# Mutations at the interface of a minibinder with Cas6

The target is bacterial Cas6, a CRISPR-associated endonuclease. The site is a group of β-strands bordered by helices and loops, with both nonpolar and charged side chains.

Target sequence: MNATFWQEEQDEEQFVVPDNVVDLIFRIKCPSLPVDHAWSLSDEIHRELPWFPLEPQAGLHLIYGADSGNGWVRPSDGGETLYLSRRTPLILRLPKERLDEATKLSGKTLDIDGFAMEIGKSHTRFLAMTTTLYCRYLACETGQSEDEFVQSAVESLQSLNLRFKKVLCGKGTLFTTPQAPLLTRSLMVAGLSLDDAVTLQEYGIGPHRIRGFGLFVPHKTV

Starting minibinder, 65 residues: SEERARAAERFLRLIGDLVVAVDFAAAMGDRPLTPEEERLDREADEVARQHGWRVADPNGRPIDR

Computed backbone of the complex, before any changes:
Amino acid sequence: MNATFWQEEQDEEQFVVPDNVVDLIFRIKCPSLPVDHAWSLSDEIHRELPWFPLEPQAGLHLIYGADSGNGWVRPSDGGETLYLSRRTPLILRLPKERLDEATKLSGKTLDIDGFAMEIGKSHTRFLAMTTTLYCRYLACETGQSEDEFVQSAVESLQSLNLRFKKVLCGKGTLFTTPQAPLLTRSLMVAGLSLDDAVTLQEYGIGPHRIRGFGLFVPHKTV
Amino acid sequence: SEERARAAERFLRLIGDLVVAVDFAAAMGDRPLTPEEERLDREADEVARQHGWRVADPNGRPIDR
């Protein structure tokens, strides 16, 4: 029997899905979509699920890349289209009370800037019990320096009463919005307790969670 | 380039694995880090900084050493 609590799924983790918030994972048929799809994808989700943008614990996993036998294919010479493997899912983070309503996406076809995404069947996945979490896209405030971004991120983590050892701030990525370009930066949070890691995944930090920002995942999903 | 993007993702995972291993061992033991764990933690930070990541403590202050 493995003595390491976090390395083994124990009965308590299976029963204490805290567990109010889970990932709802849809199979999709979507050969390609724009690399920059946060607004166009979330708009379609909001249209089909009008309650989604009003749900405080709703979050959208953006699609970063396709998983293939030879690795991910990302265009380099104009950078606009992401080609997906057949295993690429659409994932919504949701309170469990919303799952039945959200499964109504199954059978729909979303129009993402002219790219079709057919939504198939879904299943749920519990949030991870790990001490290091990663947010690929955490929205910056306009004109915010890196130092100001880190300070603001730390303050947001503290407002959730999280204890952590350190944060690592990575490179920026620009997104198109209807109003203005939105700069994001990646953030890794290390040294969380398992309970605090679940809390961070449930709530995220920063704005635009319903557009795919401020969402934390285990570092291994990178 | 695609190679550069893939390398950055693999590097991020490596840094996270080092940090997780050190932090989990301390948390599970409810104890201070051993000298070896402290060394690995400092090495992970240095590697991250060499690749352009900023490392900060819970008060937002840089961890530069």

All structures and outcomes are computed predictions, and none has been confirmed by experiment. Each trial mutates the incumbent, the best binder so far.

## The helices and the paired strand

Trial 1 makes V19R+D45Y+N59G. Binder V19 rests against target K166 and A190, D45 forms a salt bridge with that lysine, and N59 grazes target Q151, V154 and Q158. The variant comes out far behind in the prediction. It has no reliable pose, but removing an acid and adding an arginine near a target lysine plausibly spoils the charge match.

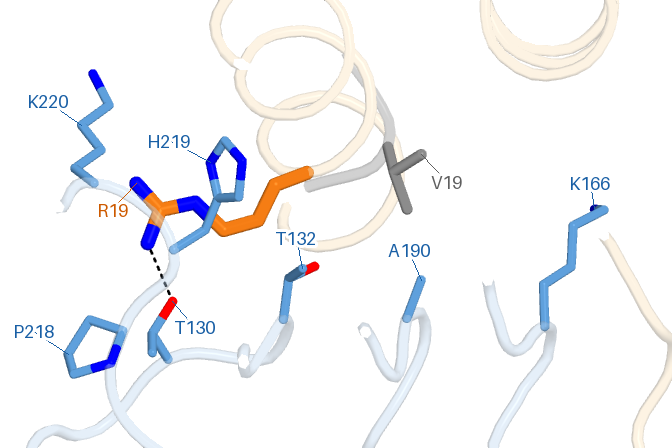
V19R, with the old side chain in gray, the new one in orange and target residues, including T132, K166, A190 and H219, in blue. Dashes in these pictures mark polar contacts in a single prediction; the text goes by what most predictions agree on, which may be fewer bonds.

In trial 2, R6Y+A48I replaces an arginine that brushes target W72 and an alanine that just reaches target L168. The pair is predicted to be harmful. I48 packs against target L168, but binder V55 loses that contact, and Y6 finds no steady partner. Binder L12 and V19 also lose contacts, so the added bulk may displace existing packing.

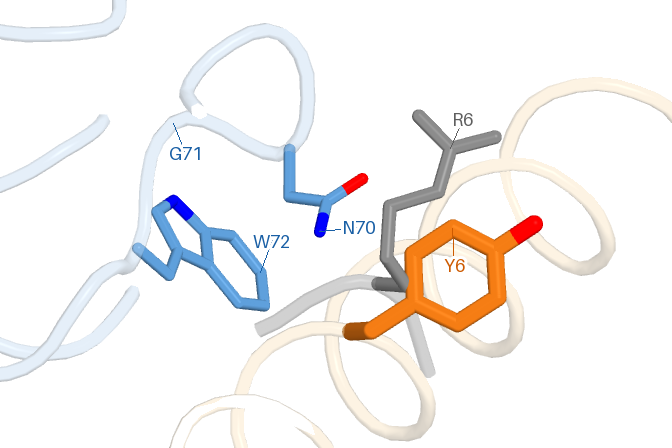
R6Y beside target N70, G71 and W72.

Trial 3 tests E2D+F24Y+A56K. E2 lightly touches target V73 and P75, F24 lies against target W6, and A56 pairs its backbone with that of target V167. The modelled interaction gets much weaker, and the binder cannot be placed with confidence. A long lysine may fit poorly in the paired strand, although its effect is not isolated.

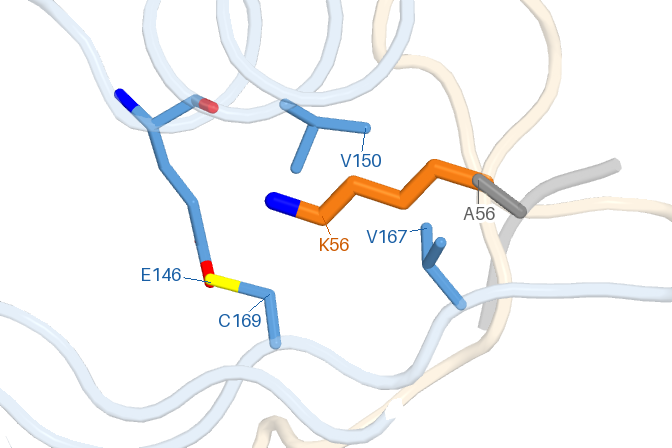
A56K, laid onto the earlier design's pose, with target E146, V150, V167 and C169.

Trial 4, L33V+G52N, changes loop residues in marginal contact with target K165 and C169, respectively. It is computed to be strongly unfavorable and yields no dependable pose. Such faint contacts do not explain the result; glycine may allow a backbone turn that positions the neighboring binder W53.

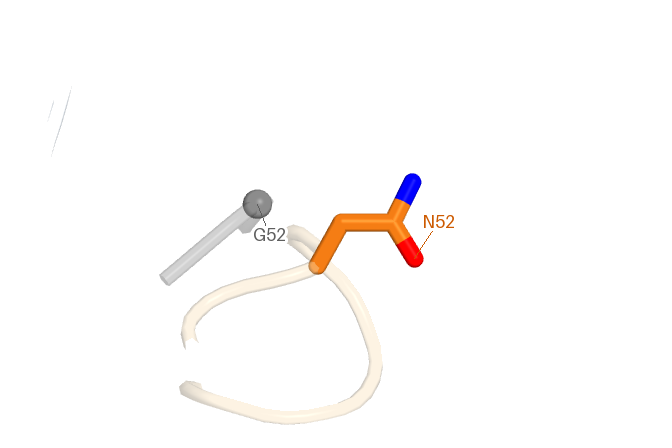
G52N, laid onto the earlier design's pose, with no target residue close enough to be drawn.

## Helix 2, helix 3 and the loops

Trial 5 introduces A25L+P62Y at two positions without steady target contacts. The variant comes out ahead in the prediction and becomes the incumbent. The binder adopts a different pose, in which L25 meets target K166 while Y62 hydrogen-bonds to target D147 and packs against V150. Both larger side chains reach new surface, so either could account for the gain.

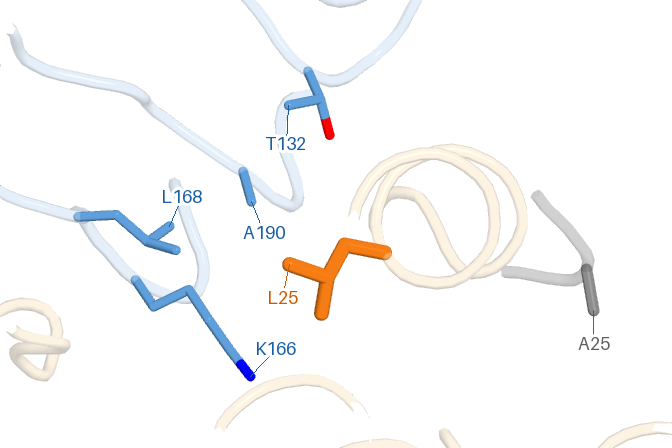
A25L with target T132, K166, L168 and A190, the old binder laid onto the new pose.

Trial 6 is A48V+P58A. A48 skims target L168, while P58 contacts target F164 and K165 and makes a backbone hydrogen bond to target Q158. The modelled interaction gets weaker. V48 now packs against L168, and A58 keeps the Q158 and F164 contacts but loses K165. That loss may matter in this pose, though the contacts give no clear explanation.

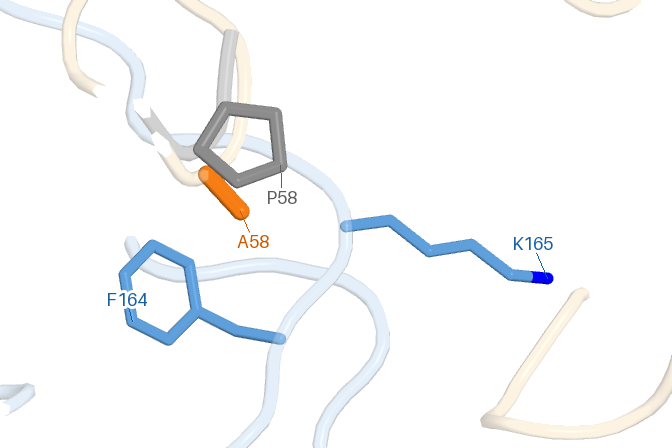
P58A beside target F164 and K165.

Trial 7 combines G16T+D23E+P58A. G16 has no steady partner, D23 hydrogen-bonds to target H219, and P58 sits as before. The combination is predicted to be helpful and is carried forward. In a shifted pose, T16 packs against target H219, E23 only grazes the target, and A58 gains a backbone-to-backbone hydrogen bond with target K165. Alanine has the amide hydrogen that proline lacks, which may favor such pairing, but the previous trial shows that P58A does not guarantee it.

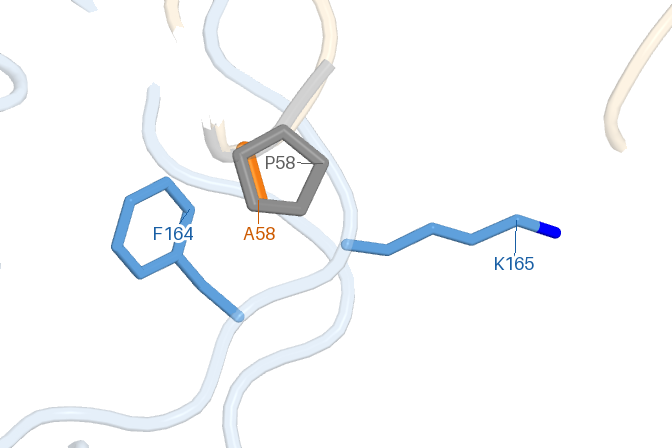
P58A with target F164 and K165.

In trial 8, E23N+D45E alters the glutamate lying loosely by target T131, T132 and G191, and the aspartate that packs and forms a salt bridge with target K166. The prediction puts this variant far behind. E45 keeps the bridge without the packing, the pose shifts, and binder E38 and D41 lose their salt bridges to target K165. Lost charge at 23 or extra length at 45 may disturb the arrangement of acids around the two lysines.

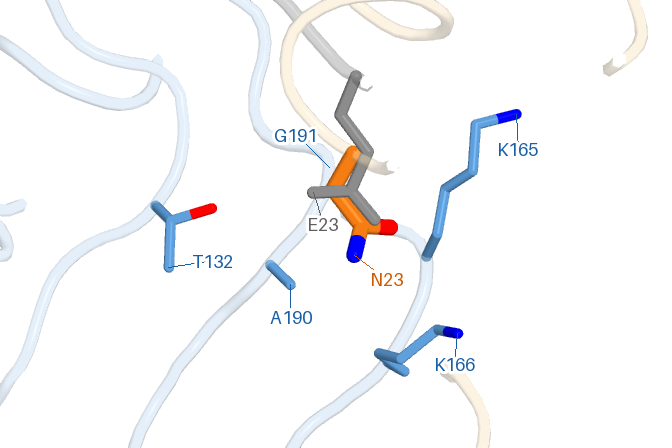
E23N with target T132, K165, K166, A190 and G191, the old binder laid onto the new pose.

Trial 9, D45E+V55L, changes the same aspartate and the strand valine that rests on target L168. It is predicted to be very harmful, and no reliable pose emerges. Every trial that replaces D45 has fallen far behind, which suggests that a short acid suits this position, although it is never mutated alone.

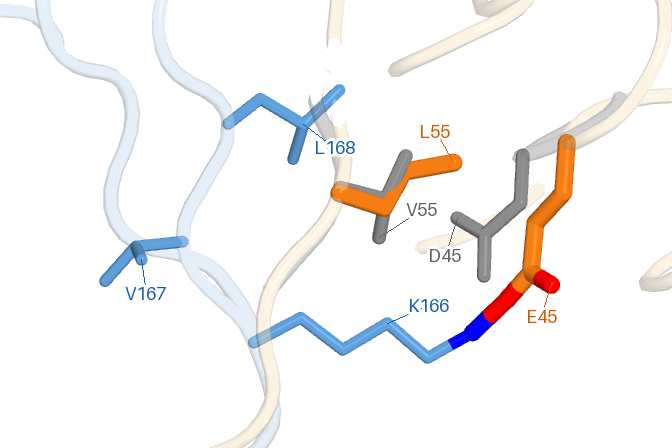
V55L and D45E with target K166, V167 and L168.

## Around target L168, E146 and H219

Trial 10 makes L14N+I15P+A48V. Loop residues L14 and I15 have no steady target contact, and A48 again just reaches target L168. The set is computed to be favorable and joins the incumbent. The pose shifts: V48 and binder V22 pack against L168, while binder L18 and V19 reach target M188 and H219, respectively. N14 and P15 make no steady contact, but may reshape the loop and reseat helix 2. Since A48V also appears in an unfavorable pair, any benefit from it seems to depend on context.

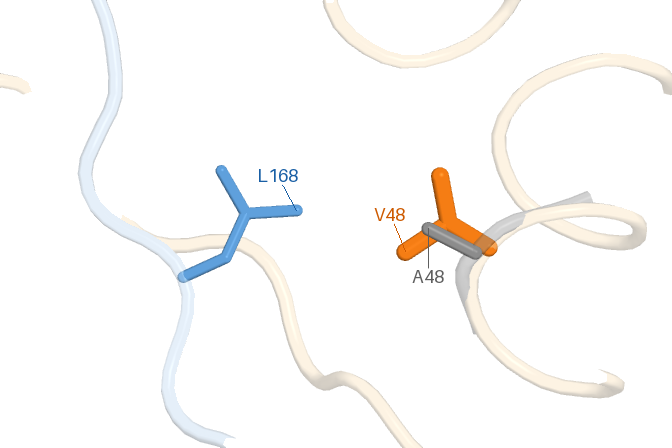
A48V beside target L168.

Trial 11 restores three starting residues with V48A+A58P+Y62P. In the incumbent, V48 contacts target L168, A58 contacts target F164, and Y62 packs against and hydrogen-bonds to target E146. The modelled interaction becomes far weaker. P58 regains target Q158 and K165, but A48 scarcely reaches L168 and P62 has no steady partner. The lost side-chain contacts probably outweigh those recovered.

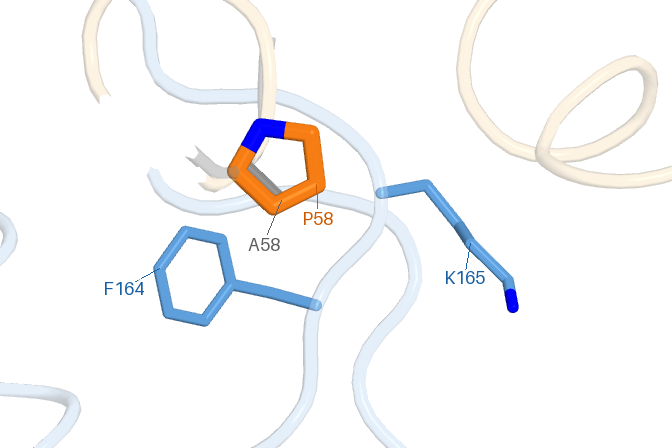
A58P beside target F164 and K165.

In trial 12, E43Q+Y62P changes a helix 3 glutamate with no steady target contact and the tyrosine at target E146. This pair comes out behind in the prediction. Neither new residue holds a target contact, and the pose shifts, separating binder L18 from target M188 and binder V19 from target H219. Losing the tyrosine is the likelier cause, though E43Q could act indirectly.

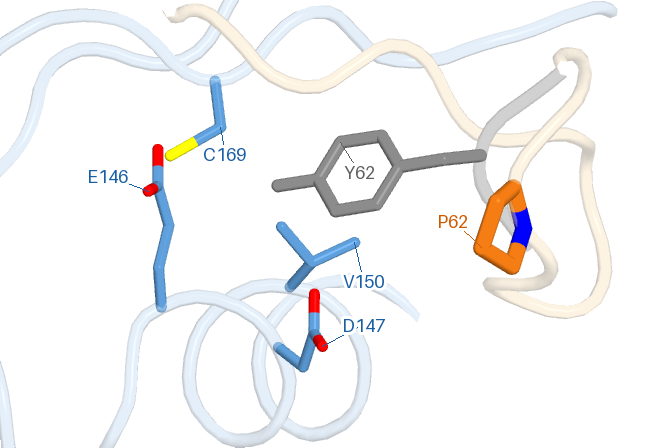
Y62P with target E146, D147, V150 and C169.

Trial 13 tests R31G+V55L. R31 lies in a loop without a steady target partner, and V55 now touches target K166 and L168. The modelled interaction gets stronger, and both mutations are kept. L55 retains the same partners, while binder L18 gains target H219. Leucine may fill the space better, or glycine may relax the loop. The result also points to D45E as the problem in trial 9, although the incumbent has since changed.

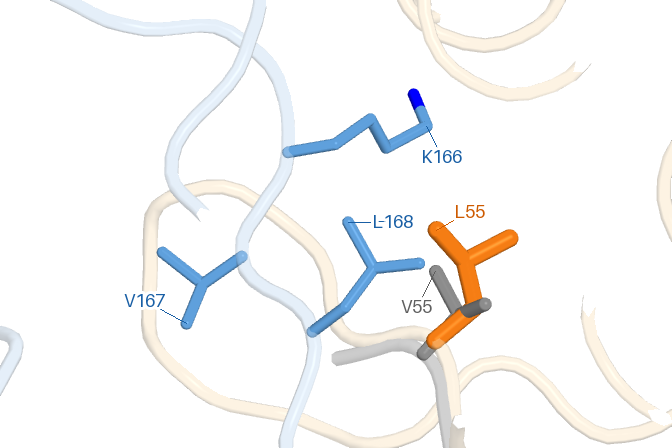
V55L with target K166, V167 and L168.

Trial 14 is L18M+Y62R. L18 lies against target M188 and H219, and Y62 covers target E146, D147 and V150, with a hydrogen bond to E146. The change is computed to be unfavorable. M18 keeps only M188, R62 makes only a salt bridge to D147, and binder E23 loses target T132. A complementary charge apparently does not make up for the lost packing and hydrogen bonds.

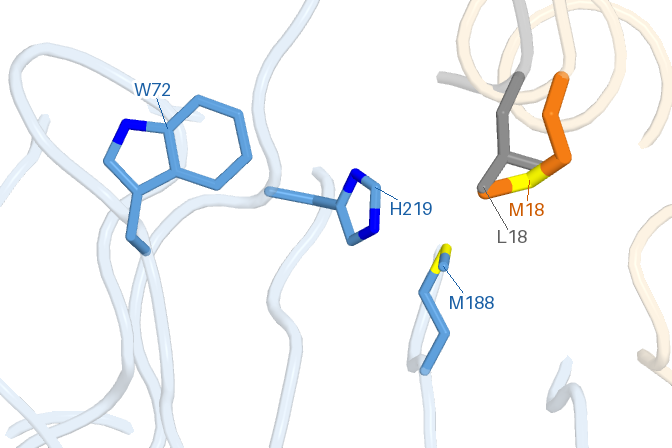
L18M with target W72, M188 and H219.

Trial 15 places L18W+E23H+A26E along helix 2. L18 contacts target M188 and H219, E23 hydrogen-bonds to target T132, and A26 fits against target K165 and A190. The variant falls far behind in the prediction, with no trustworthy pose. Larger residues at 18 and 26 may crowd this face, but the three effects cannot be separated.

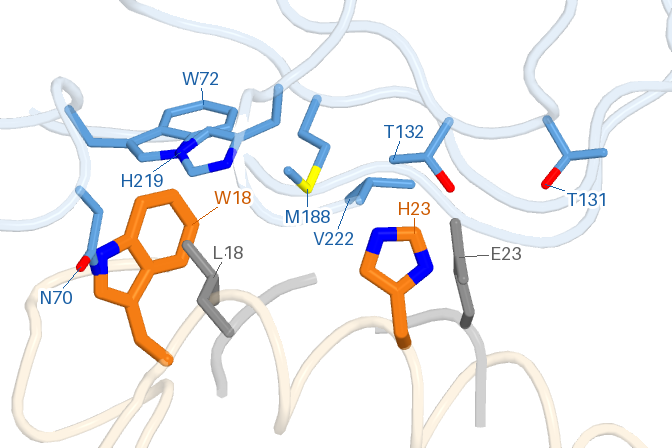
L18W and E23H with target residues including W72, T132, M188 and H219.

## The interface as a whole

The best design is that of trial 13, which comes out far ahead of the start and has a confidently predicted interface. It carries L14N+I15P+G16T+D23E+A25L+R31G+A48V+V55L+P58A+P62Y.

Final sequence: SEERARAAERFLRNPTDLVVAVEFLAAMGDGPLTPEEERLDREADEVVRQHGWRLADANGRYIDR

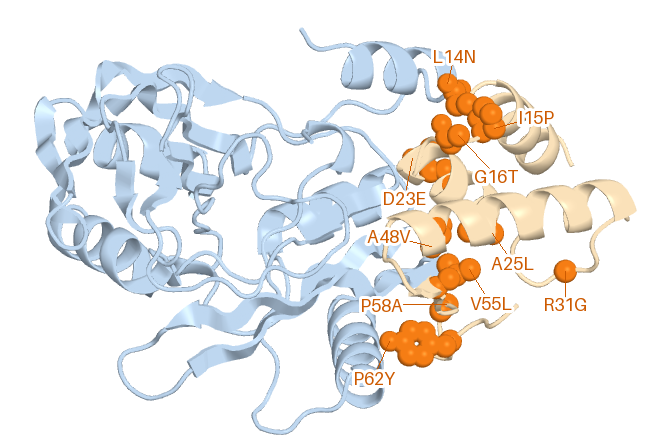
The final complex, with the target in pale blue, the binder in pale orange and side chains that differ from the start as orange spheres.

The predictions favor a binder strand whose backbone, at R54 and A56, pairs with target C169 and V167. Nonpolar side chains surround this pairing: binder V22, V48, W53 and L55 gather on target L168, and W53 extends to target Y134 and M188. On helix 2, the favored design has medium aliphatic residues at 18 and 19 against target H219, a glutamate at 23 bonding to target T132, and a small alanine at 26. Beyond the strand, it has alanine at 58 against target F164 and tyrosine at 62, offering both a ring and a hydrogen bond near target E146.

The predictions also favor keeping binder D45 and G52, although neither is among the final design's main contacts. They disfavor bulky or charged replacements at 18, 19, 26 and 56, and proline or arginine at 62. Because every trial combines mutations, these preferences for single positions remain inferences.